# Reshaping an antibody interface against a DUF2283 protein

A tyrosine on one of its strands is the only aromatic residue at the binding site of the target, a DUF2283 domain-containing protein from Microbacterium. The binder is an antibody Fv, numbered sequentially along each chain. All structures and outcomes here come from computation, and none is measured.

Target: MGDLTYDPEVDAAYATIGRPIRPGEAARQVSVALPEGISGELLLDFDRDGHLLGVEILGASGLLRPEDVRGQ

Starting Fv: VH: QVQLVQSGAEVKKPGASVKVSCKASGYTFGLYAMNWVRQAPGQGLEWMGDIRIFPDLIQYDKKFQGRVTMTRDTSISTAYMELSRLRSDDTAVYYCARSDPSYGSPRFFDVWGQGTTVTVSS VL: DIQMTQSPSFLSASVGDRVTITCRASQGIDNKLAWYQQKPEKAPKRLIYAASNLDSGVPSRFSGSGSGTEFTLTISSLQPEDFATYYCQQGLERPLTFGQGTKLEIK

Predicted starting complex, target first:
């Protein structure tokens, strides 16, 4: 399964799908519109073939429940 | 106020290396990818690669693979681009530019450094 | 790689004219396109992101449109300070690529 990594100094998290991303694999990135009243950014990393590799979560403390980043 | 300030002009001989620095201020340095873009005299813009801290990823255009190294020192908010085995056609202005993570903008460059002229001549 | 082709490469126009610059992508890029203005000996400045969104501080005479493979930058009433070279850039896929540029001169 993928892993969730959290960096408290920049308040960002990253969730991988399956395995760690290899150099050069993340060819495409898009950001996702969030509902009104929700702050932060979600960015999706894809390979050239359109496979989802991971999700970058900016402003993670406002987007993730505390228990979901506990133990990181 | 967000700023990117680059190191000064360099004159190099073919075969040498150059390392350009880009010092950032006014924002949380680790949250934004840093890009390097060059422009030969009278020519267009050419993306060279980017570096992200999170995830820890560096990607280069294949044209520069094996000759370029991008690094950063978060303790002083500085990114670096080193280009080795310089040729005369590497003469260009080299820019650092950050990617805006905001919705709709993640691969576009909202803030640019002033540019560093690198001249490669014998 | 996604190739970006601008037209025209060079444009001369008078103050007050409406100017249109086009950019074509070699494959669909949705709205993942930005426009930059570059004045001589200066760094590029972003004008438009995501095809049609005007950056803060950019005059409202600038506008962008398009999606997929064809995009336009329009200056509705050309001003003397708009003398510059304009570049489009796709942001869908690495390597990130720019159009070859359109040099705009004011008569």
């Amino acid at each position: 399964m993928g892993d969730l990594t959290y960096d408290p100094e920049v308040d960002a998290a990253y969730a991988t799908i399956g395995r760690p991303i290899r150099p050069g694999e993340a060819a495409r990135q898009v950001s996702v519109a969030l509902p009104e009243g929700i702050s932060g950014e979600l960015l999706l990393d894809f390979d050239r073939d359109g496979h989802l590799l991971g999700v970058e979560i900016l402003g993670a403390s406002g987007l993730l429940r505390p228990e979901d980043v506990r133990g990181q | 106020q967000v700023q990117l300030v680059q190191s000064g002009a360099e004159v190099k001989k073919p075969g040498a290396s150059v390392k350009v620095s880009c010092k950032a201020s006014g924002y949380t340095f680790g949250l934004y990818a840093m890009n390097w873009v060059r422009q030969a005299p009278g020519q267009g813009l050419e993306w060279m690669g980017d570096i992200r801290i999170f995830p820890d990823l560096i990607q280069y255009d294949k044209k520069f693979q094996g000759r370029v190294t991008m690094t950063r020192d978060t303790s002083i908010s500085t990114a670096y681009m080193e280009l080795s085995r310089l040729r005369s056609d590497d003469t260009a202005v080299y820019y650092c530019a950050r990617s805006d993570p905001s919705y709709g903008s993640p691969r576009f460059f909202d803030v640019w450094g002033q540019g560093t002229t690198v001249t490669v001549s014998s | 790689d996604i190739q970006m082709t601008q037209s025209p490469s060079f444009l001369s126009a008078s103050v007050g004219d409406r100017v249109t610059i086009t950019c074509r992508a070699s494959q669909g890029i949705d709205n993942k396109l930005a426009w930059y203005q570059q004045k001589p000996e200066k760094a590029p400045k972003r004008l438009i992101y995501a095809a049609s969104n005007l950056d803060s501080g950019v005059p409202s005479r600038f506008s962008g449109s398009g999606s997929g493979t064809e995009f336009t930058l329009t200056i509705s009433s050309l001003q003397p300070e708009d003398f510059a070279t304009y570049y489009c850039q796709q942001g869908l896929e690495r390597p990130l690529t720019f159009g070859q540029g359109t040099k705009l001169e004011i008569k």

At the start, heavy-chain F54 and P55 in CDR-H2 rest against that tyrosine, target Y14, while heavy-chain R52 forms salt bridges with target D45 and E56. In CDR-L3, light-chain E93 pairs with target R28, and light-chain R94 hydrogen-bonds to the backbone of target A26 and A27. This Fv is the first running best.

## Design 1

Heavy-chain P55T+L57F with light-chain G91L+L92I scores below the running best. Heavy-chain T55 still meets target Y14, and the larger F57 reaches that ring as well as target I21. Light-chain I92 settles against target R28, while light-chain position 91 has no steady partner. The added contacts do not explain the loss.

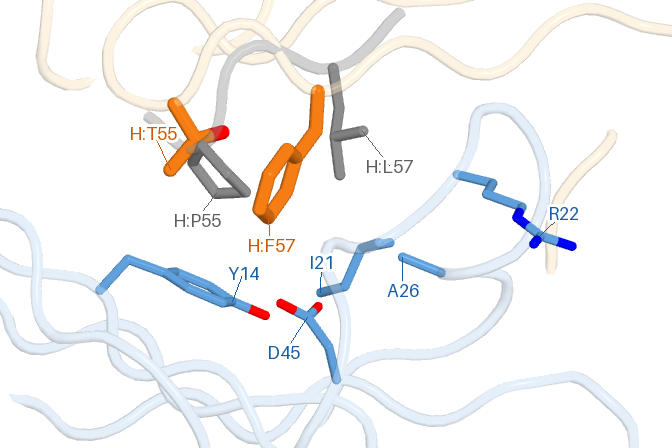
Heavy-chain L57F+P55T appears near target Y14 and I21, with old side chains gray, new ones orange and target residues blue. The close-ups each come from a single predicted structure, whose polar contacts are dashed; a bond that most other predictions lack is treated as absent in the text.

## Design 2

Heavy-chain F54Y+L57M+Y103K is disfavored by the calculation. The new tyrosine hydrogen-bonds to target T5 but gives up the phenylalanine's packing against target A12 and A13. The methionine keeps contact with target I21, whereas the lysine in CDR-H3 loses target S31. Lost packing may outweigh the new bond here.

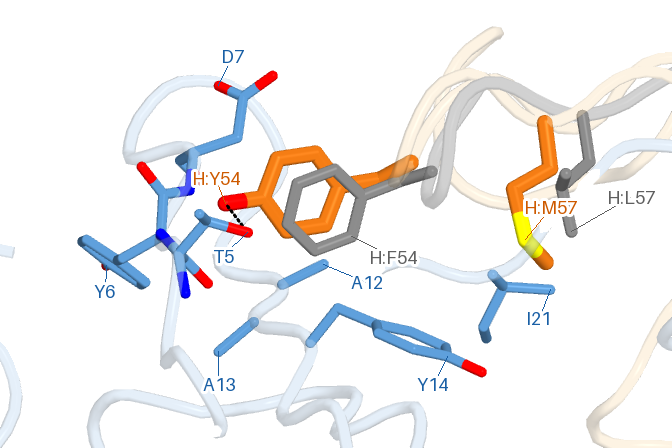
Heavy-chain F54Y+L57M is shown with target T5, A12, Y14 and I21.

## Design 3

Heavy-chain L31V+P101Y with light-chain E93Y scores about level with the running best and is not kept. The Fv adopts a different pose, with heavy-chain V31 against target E9 and V10, and heavy-chain Y101 against target V10 and L58. Light-chain Y93 meets target V30 in place of the salt bridge to target R28. New nonpolar contact may offset the lost charge pair.

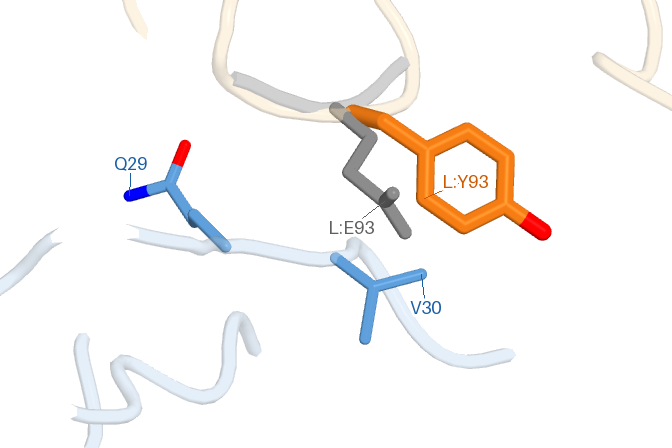
Light-chain E93Y lies near target Q29 and V30, with the old binder laid onto the new pose.

## Design 4

Heavy-chain P106F with light-chain L92W+E93F brings a predicted loss. Bulky aromatics replace residues that graze the target, along with the glutamate that pairs with target R28. Crowding or lost charge could be responsible, but the model cannot place this Fv reliably.

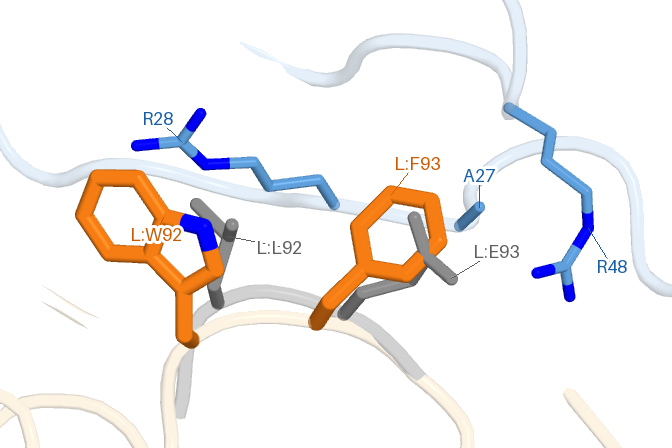
Light-chain E93F+L92W is drawn with target A27, R28 and R48.

## Design 5

Heavy-chain P101A+G104A+S105A+P106G comes out behind in the prediction. These CDR-H3 residues have little direct contact, yet the pose shifts, breaking the salt bridges from heavy-chain R52 to target D45 and from light-chain E93 to target R28. Proline restricts backbone motion, so removing it may loosen a loop that helps position the Fv.

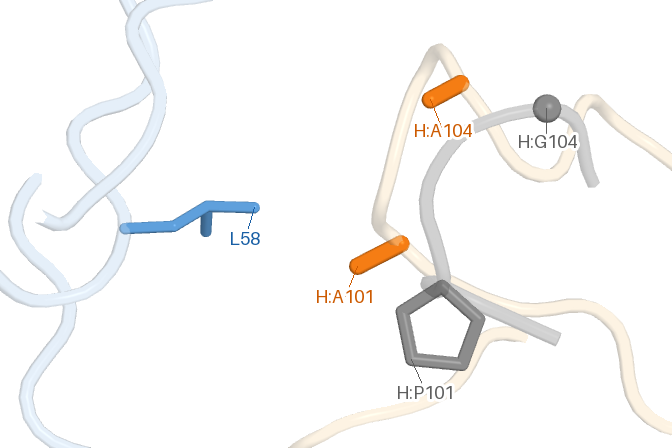
Heavy-chain P101A+G104A appears near target L58, with the old binder laid onto the new pose.

## Design 6

Heavy-chain R52H+P101Y+S102K+S105L scores far below the running best. No dependable pose emerges. Histidine is shorter than arginine and mostly neutral, so it probably serves target D45 and E56 poorly, though the larger CDR-H3 side chains may also contribute.

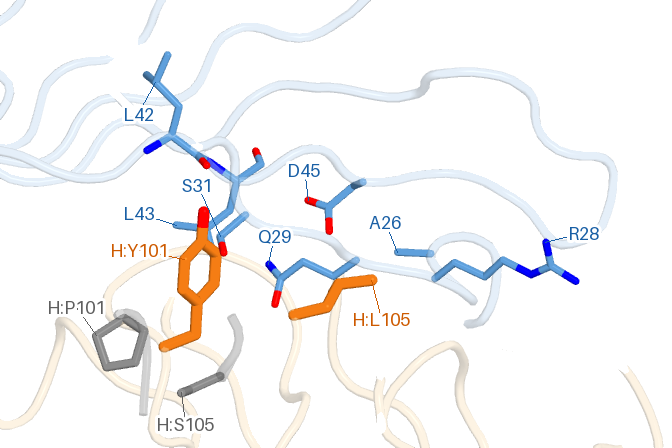
Heavy-chain P101Y+S105L is laid onto the earlier pose near target Q29, S31 and L43.

## Design 7

Heavy-chain L31F+R52Y+P55V with light-chain L92E is expected to be a much weaker binder. Its placement is uncertain. The mutations remove the positive charge facing target D45 and E56, alter the residues against target V10 and Y14, and add an acid, plausibly a poor match for an acid-rich site.

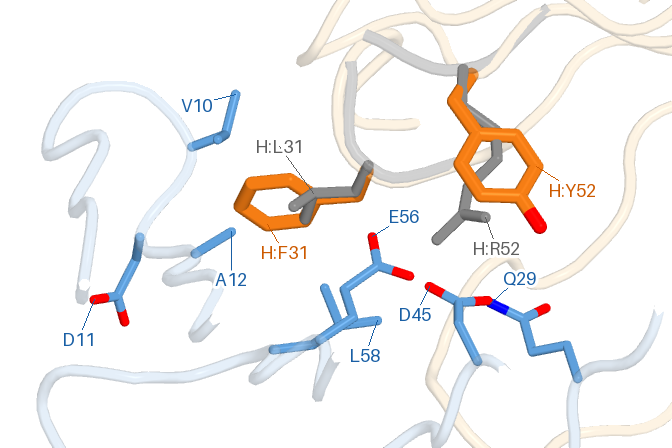
Heavy-chain R52Y+L31F is laid onto the earlier pose near target V10, D45 and E56.

## Design 8

Heavy-chain T28V+P55F+Y103L with light-chain L92E gives a large predicted loss. The original heavy-chain residues touch target V10, Y14 and S31, respectively. Phenylalanine may be too bulky beside target Y14, but without a trustworthy pose the cause remains open.

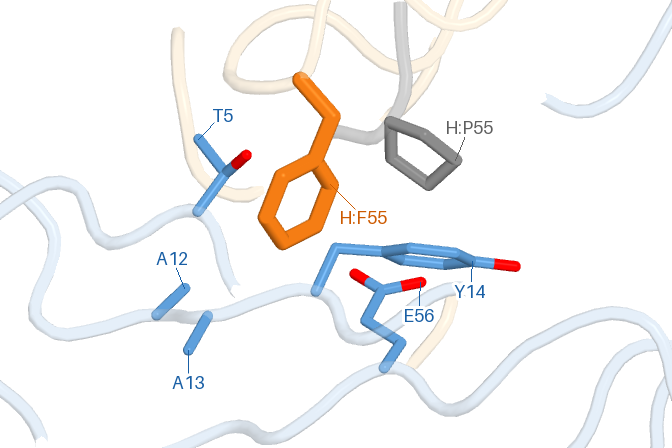
Heavy-chain P55F is shown with target T5, Y14 and E56.

## Design 9

Heavy-chain R52E+S102G+Y103V with light-chain L92R is strongly disfavored by the calculation. The model settles on no reliable arrangement. Glutamate puts a negative charge where arginine pairs with target D45 and E56, making repulsion a likely contributor.

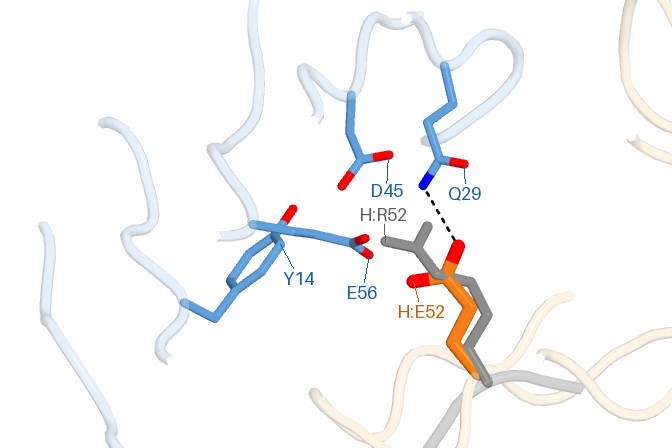
Heavy-chain R52E appears with target Y14, Q29, D45 and E56.

## Design 10

Heavy-chain G30V+L57V+S102D with light-chain E93D comes out far behind in the prediction. Its contacts cannot be assigned with confidence. Shortening heavy-chain 57 and light-chain 93 may put target I21 and R28 out of reach, and heavy-chain D102 brings a like charge toward target E41.

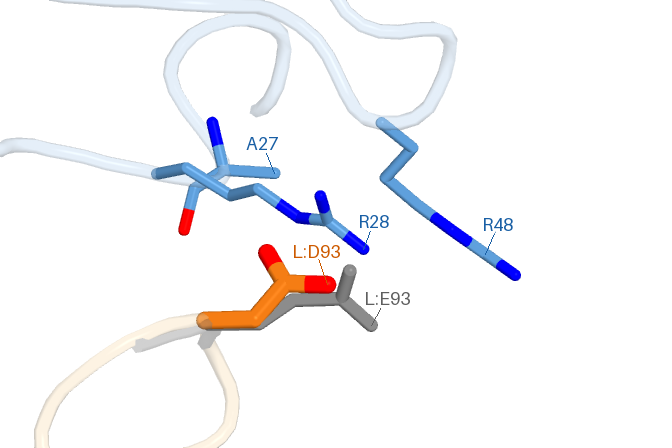
Light-chain E93D is laid onto the earlier pose near target A27, R28 and R48.

## Design 11

Heavy-chain R52Y+F54Y+R107Y with light-chain L92R scores below the running best. Heavy-chain Y52 and Y107 hydrogen-bond to target Q29, and heavy-chain Y54 to target T5. However, the salt bridges to target D45 and E56 disappear, and light-chain R92 sits close to the positive target R28. The new bonds seem insufficient to offset poorer charge matching.

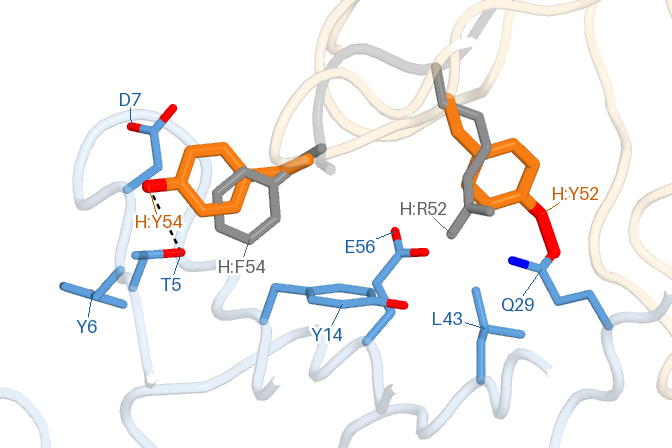
Heavy-chain F54Y+R52Y is drawn with target T5, Y14, Q29 and E56.

## Design 12

Heavy-chain S102T+P106L with light-chain E93H+R94L is expected to be a weaker binder. CDR-L3 trades its salt bridge to target R28 and its bonds to the target A26 and A27 backbone for contacts with target Q29 and V30. In the shifted pose, heavy-chain R52 loses target D45 and heavy-chain F54 leaves target Y14. The original light-chain pair may therefore help align the whole interface.

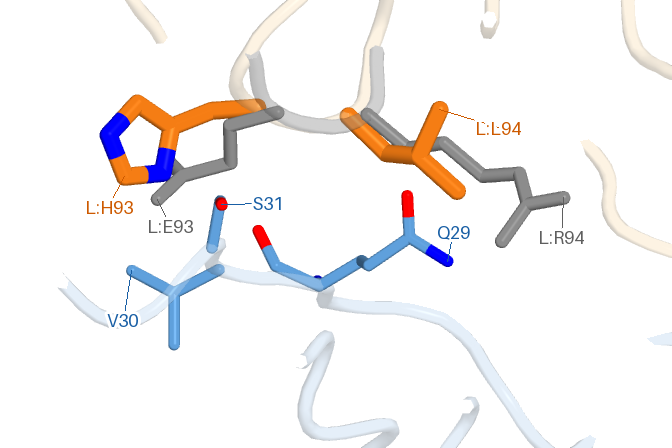
Light-chain E93H+R94L appears near target Q29, V30 and S31, with the old binder laid onto the new pose.

## Design 13

Heavy-chain F54H+Y103G+R107W leaves the prediction essentially unchanged and is not carried forward. The histidine hydrogen-bonds to target D7 but covers less of the strands than phenylalanine, and the glycine loses target S31. The tryptophan lies across target A27, R28 and Q29, which arginine only brushes. These changes may cancel.

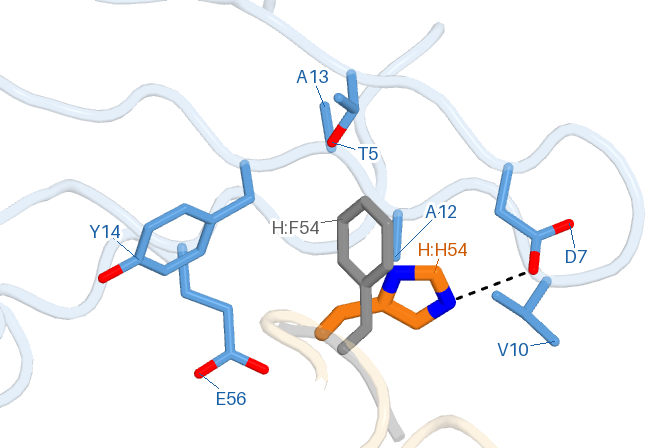
Heavy-chain F54H is shown with target D7, A12 and Y14.

## Design 14

Heavy-chain R52L+R107E with light-chain R94Y produces a large predicted loss. No pose is convincing. Each mutation removes an arginine, including those engaging target D45, E56 and the A26 backbone, and the more negative Fv probably suits this acidic surface less well.

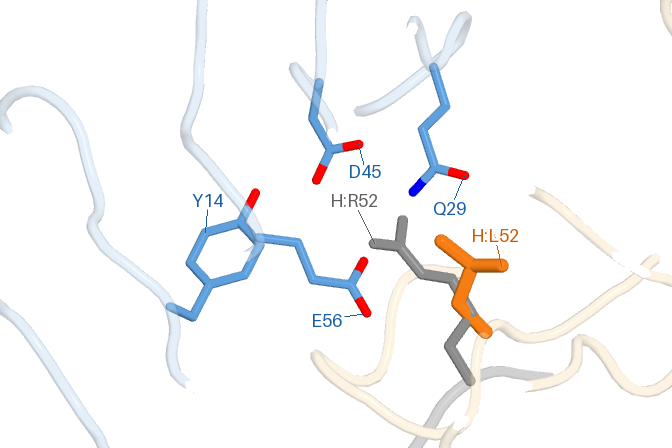
Heavy-chain R52L is drawn with target Y14, Q29, D45 and E56.

## Design 15

Heavy-chain F54Y+P55I with light-chain K32E scores above the running best and replaces it. The tyrosine leaves target T5 and Y14, nestles against target D7, V10, A12 and E56, and hydrogen-bonds to target E56 and the A13 backbone. Heavy-chain I55 keeps target Y14 covered, while light-chain E32 in CDR-L1 makes no steady contact.

In designs 2 and 11, the same tyrosine bonds to target T5 instead. Replacing the neighboring proline may let it reach different partners, although no design isolates that effect.

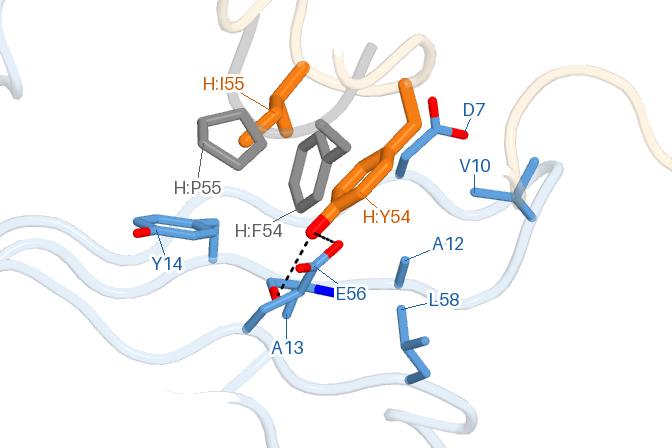
Heavy-chain F54Y+P55I appears with target D7, V10, A13, Y14 and E56.

## Design 16

Heavy-chain S102R+Y103S+R107L comes out behind the new running best in the prediction. The incoming arginine lies against target E41 and L58 without forming a salt bridge, and the serine only grazes target S31. The leucine still touches target Q29 but cannot keep the hydrogen bond that heavy-chain R107 makes there. Since light-chain R94 gains a bond to that residue, the contacts give no clear explanation.

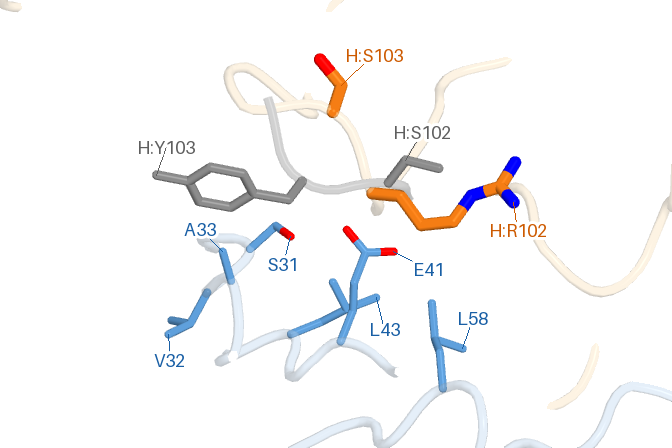
Heavy-chain S102R+Y103S is shown with target S31, E41 and L58.

## Design 17

Heavy-chain L57M+I58P+D100M+Y103K is favored by the calculation and becomes the running best. Heavy-chain M57 preserves contact with target Y14 and I21. The lysine rests against target S31 and E41, with a backbone hydrogen bond to the latter, which the tyrosine only skims. Heavy-chain P58 hardly reaches the target and M100 has no steady contact, though they may alter loop shape or charge balance.

Nearby, heavy-chain Q59 gains contact with target P23 and a bond to the target R22 backbone, while heavy-chain R52 loses its bridge to target D45. Every mutation of design 2 is now present, suggesting that their value depends on their neighbors.

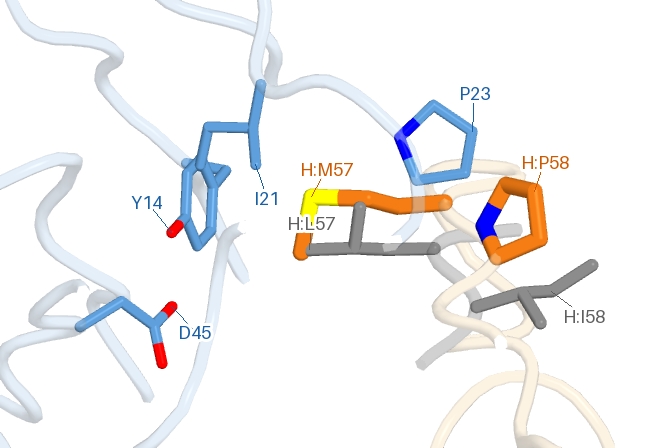
Heavy-chain L57M+I58P is drawn with target Y14, I21 and P23.

## The resulting Fv

Design 17 is the overall best, carrying heavy-chain F54Y+P55I+L57M+I58P+D100M+Y103K and light-chain K32E. It scores far above the start, and its predicted interface is moderately confident.

Final Fv: VH: QVQLVQSGAEVKKPGASVKVSCKASGYTFGLYAMNWVRQAPGQGLEWMGDIRIYIDMPQYDKKFQGRVTMTRDTSISTAYMELSRLRSDDTAVYYCARSMPSKGSPRFFDVWGQGTTVTVSS VL: DIQMTQSPSFLSASVGDRVTITCRASQGIDNELAWYQQKPEKAPKRLIYAASNLDSGVPSRFSGSGSGTEFTLTISSLQPEDFATYYCQQGLERPLTFGQGTKLEIK

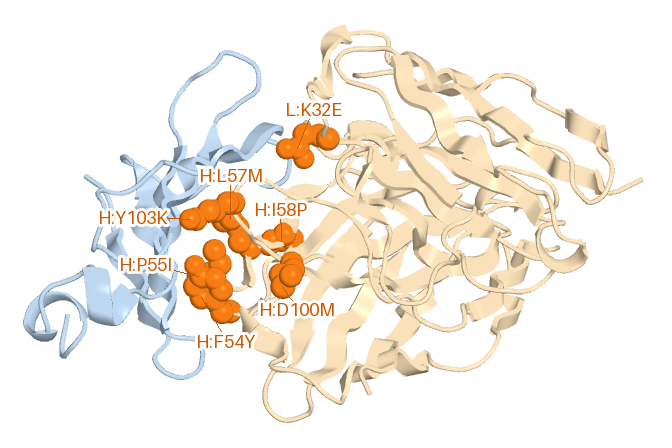
The final complex shows the target in pale blue and the binder in pale orange, with side chains that differ from the start as orange spheres.

## What this target wants from a binder

The predictions favor an interface built around CDR-H2, although the mutations come in groups and individual roles remain inferences. Heavy-chain 52 suits an arginine facing target E56. Heavy-chain 54 suits a ring, with tyrosine favored when accompanied by isoleucine at 55 against target Y14. Leucine or methionine at heavy-chain 57 covers target Y14 and I21, and heavy-chain Q59 bonds to the backbone of the target loop from R22 to A26.

Beside this core, the favored arrangement keeps light-chain E93 and L92 against target R28, with light-chain R94 and heavy-chain R107 bonding to the adjacent target backbone. Heavy-chain L31 covers target V10, and heavy-chain K103 meets target S31 and E41 in the final context.

The predictions argue most strongly against replacing heavy-chain R52. Designs that change heavy-chain P106, light-chain L92 or light-chain R94 also all fall behind, and replacing light-chain E93 at best breaks even. Placing like charges together appears unfavorable, and extra packing alone does not ensure a predicted gain.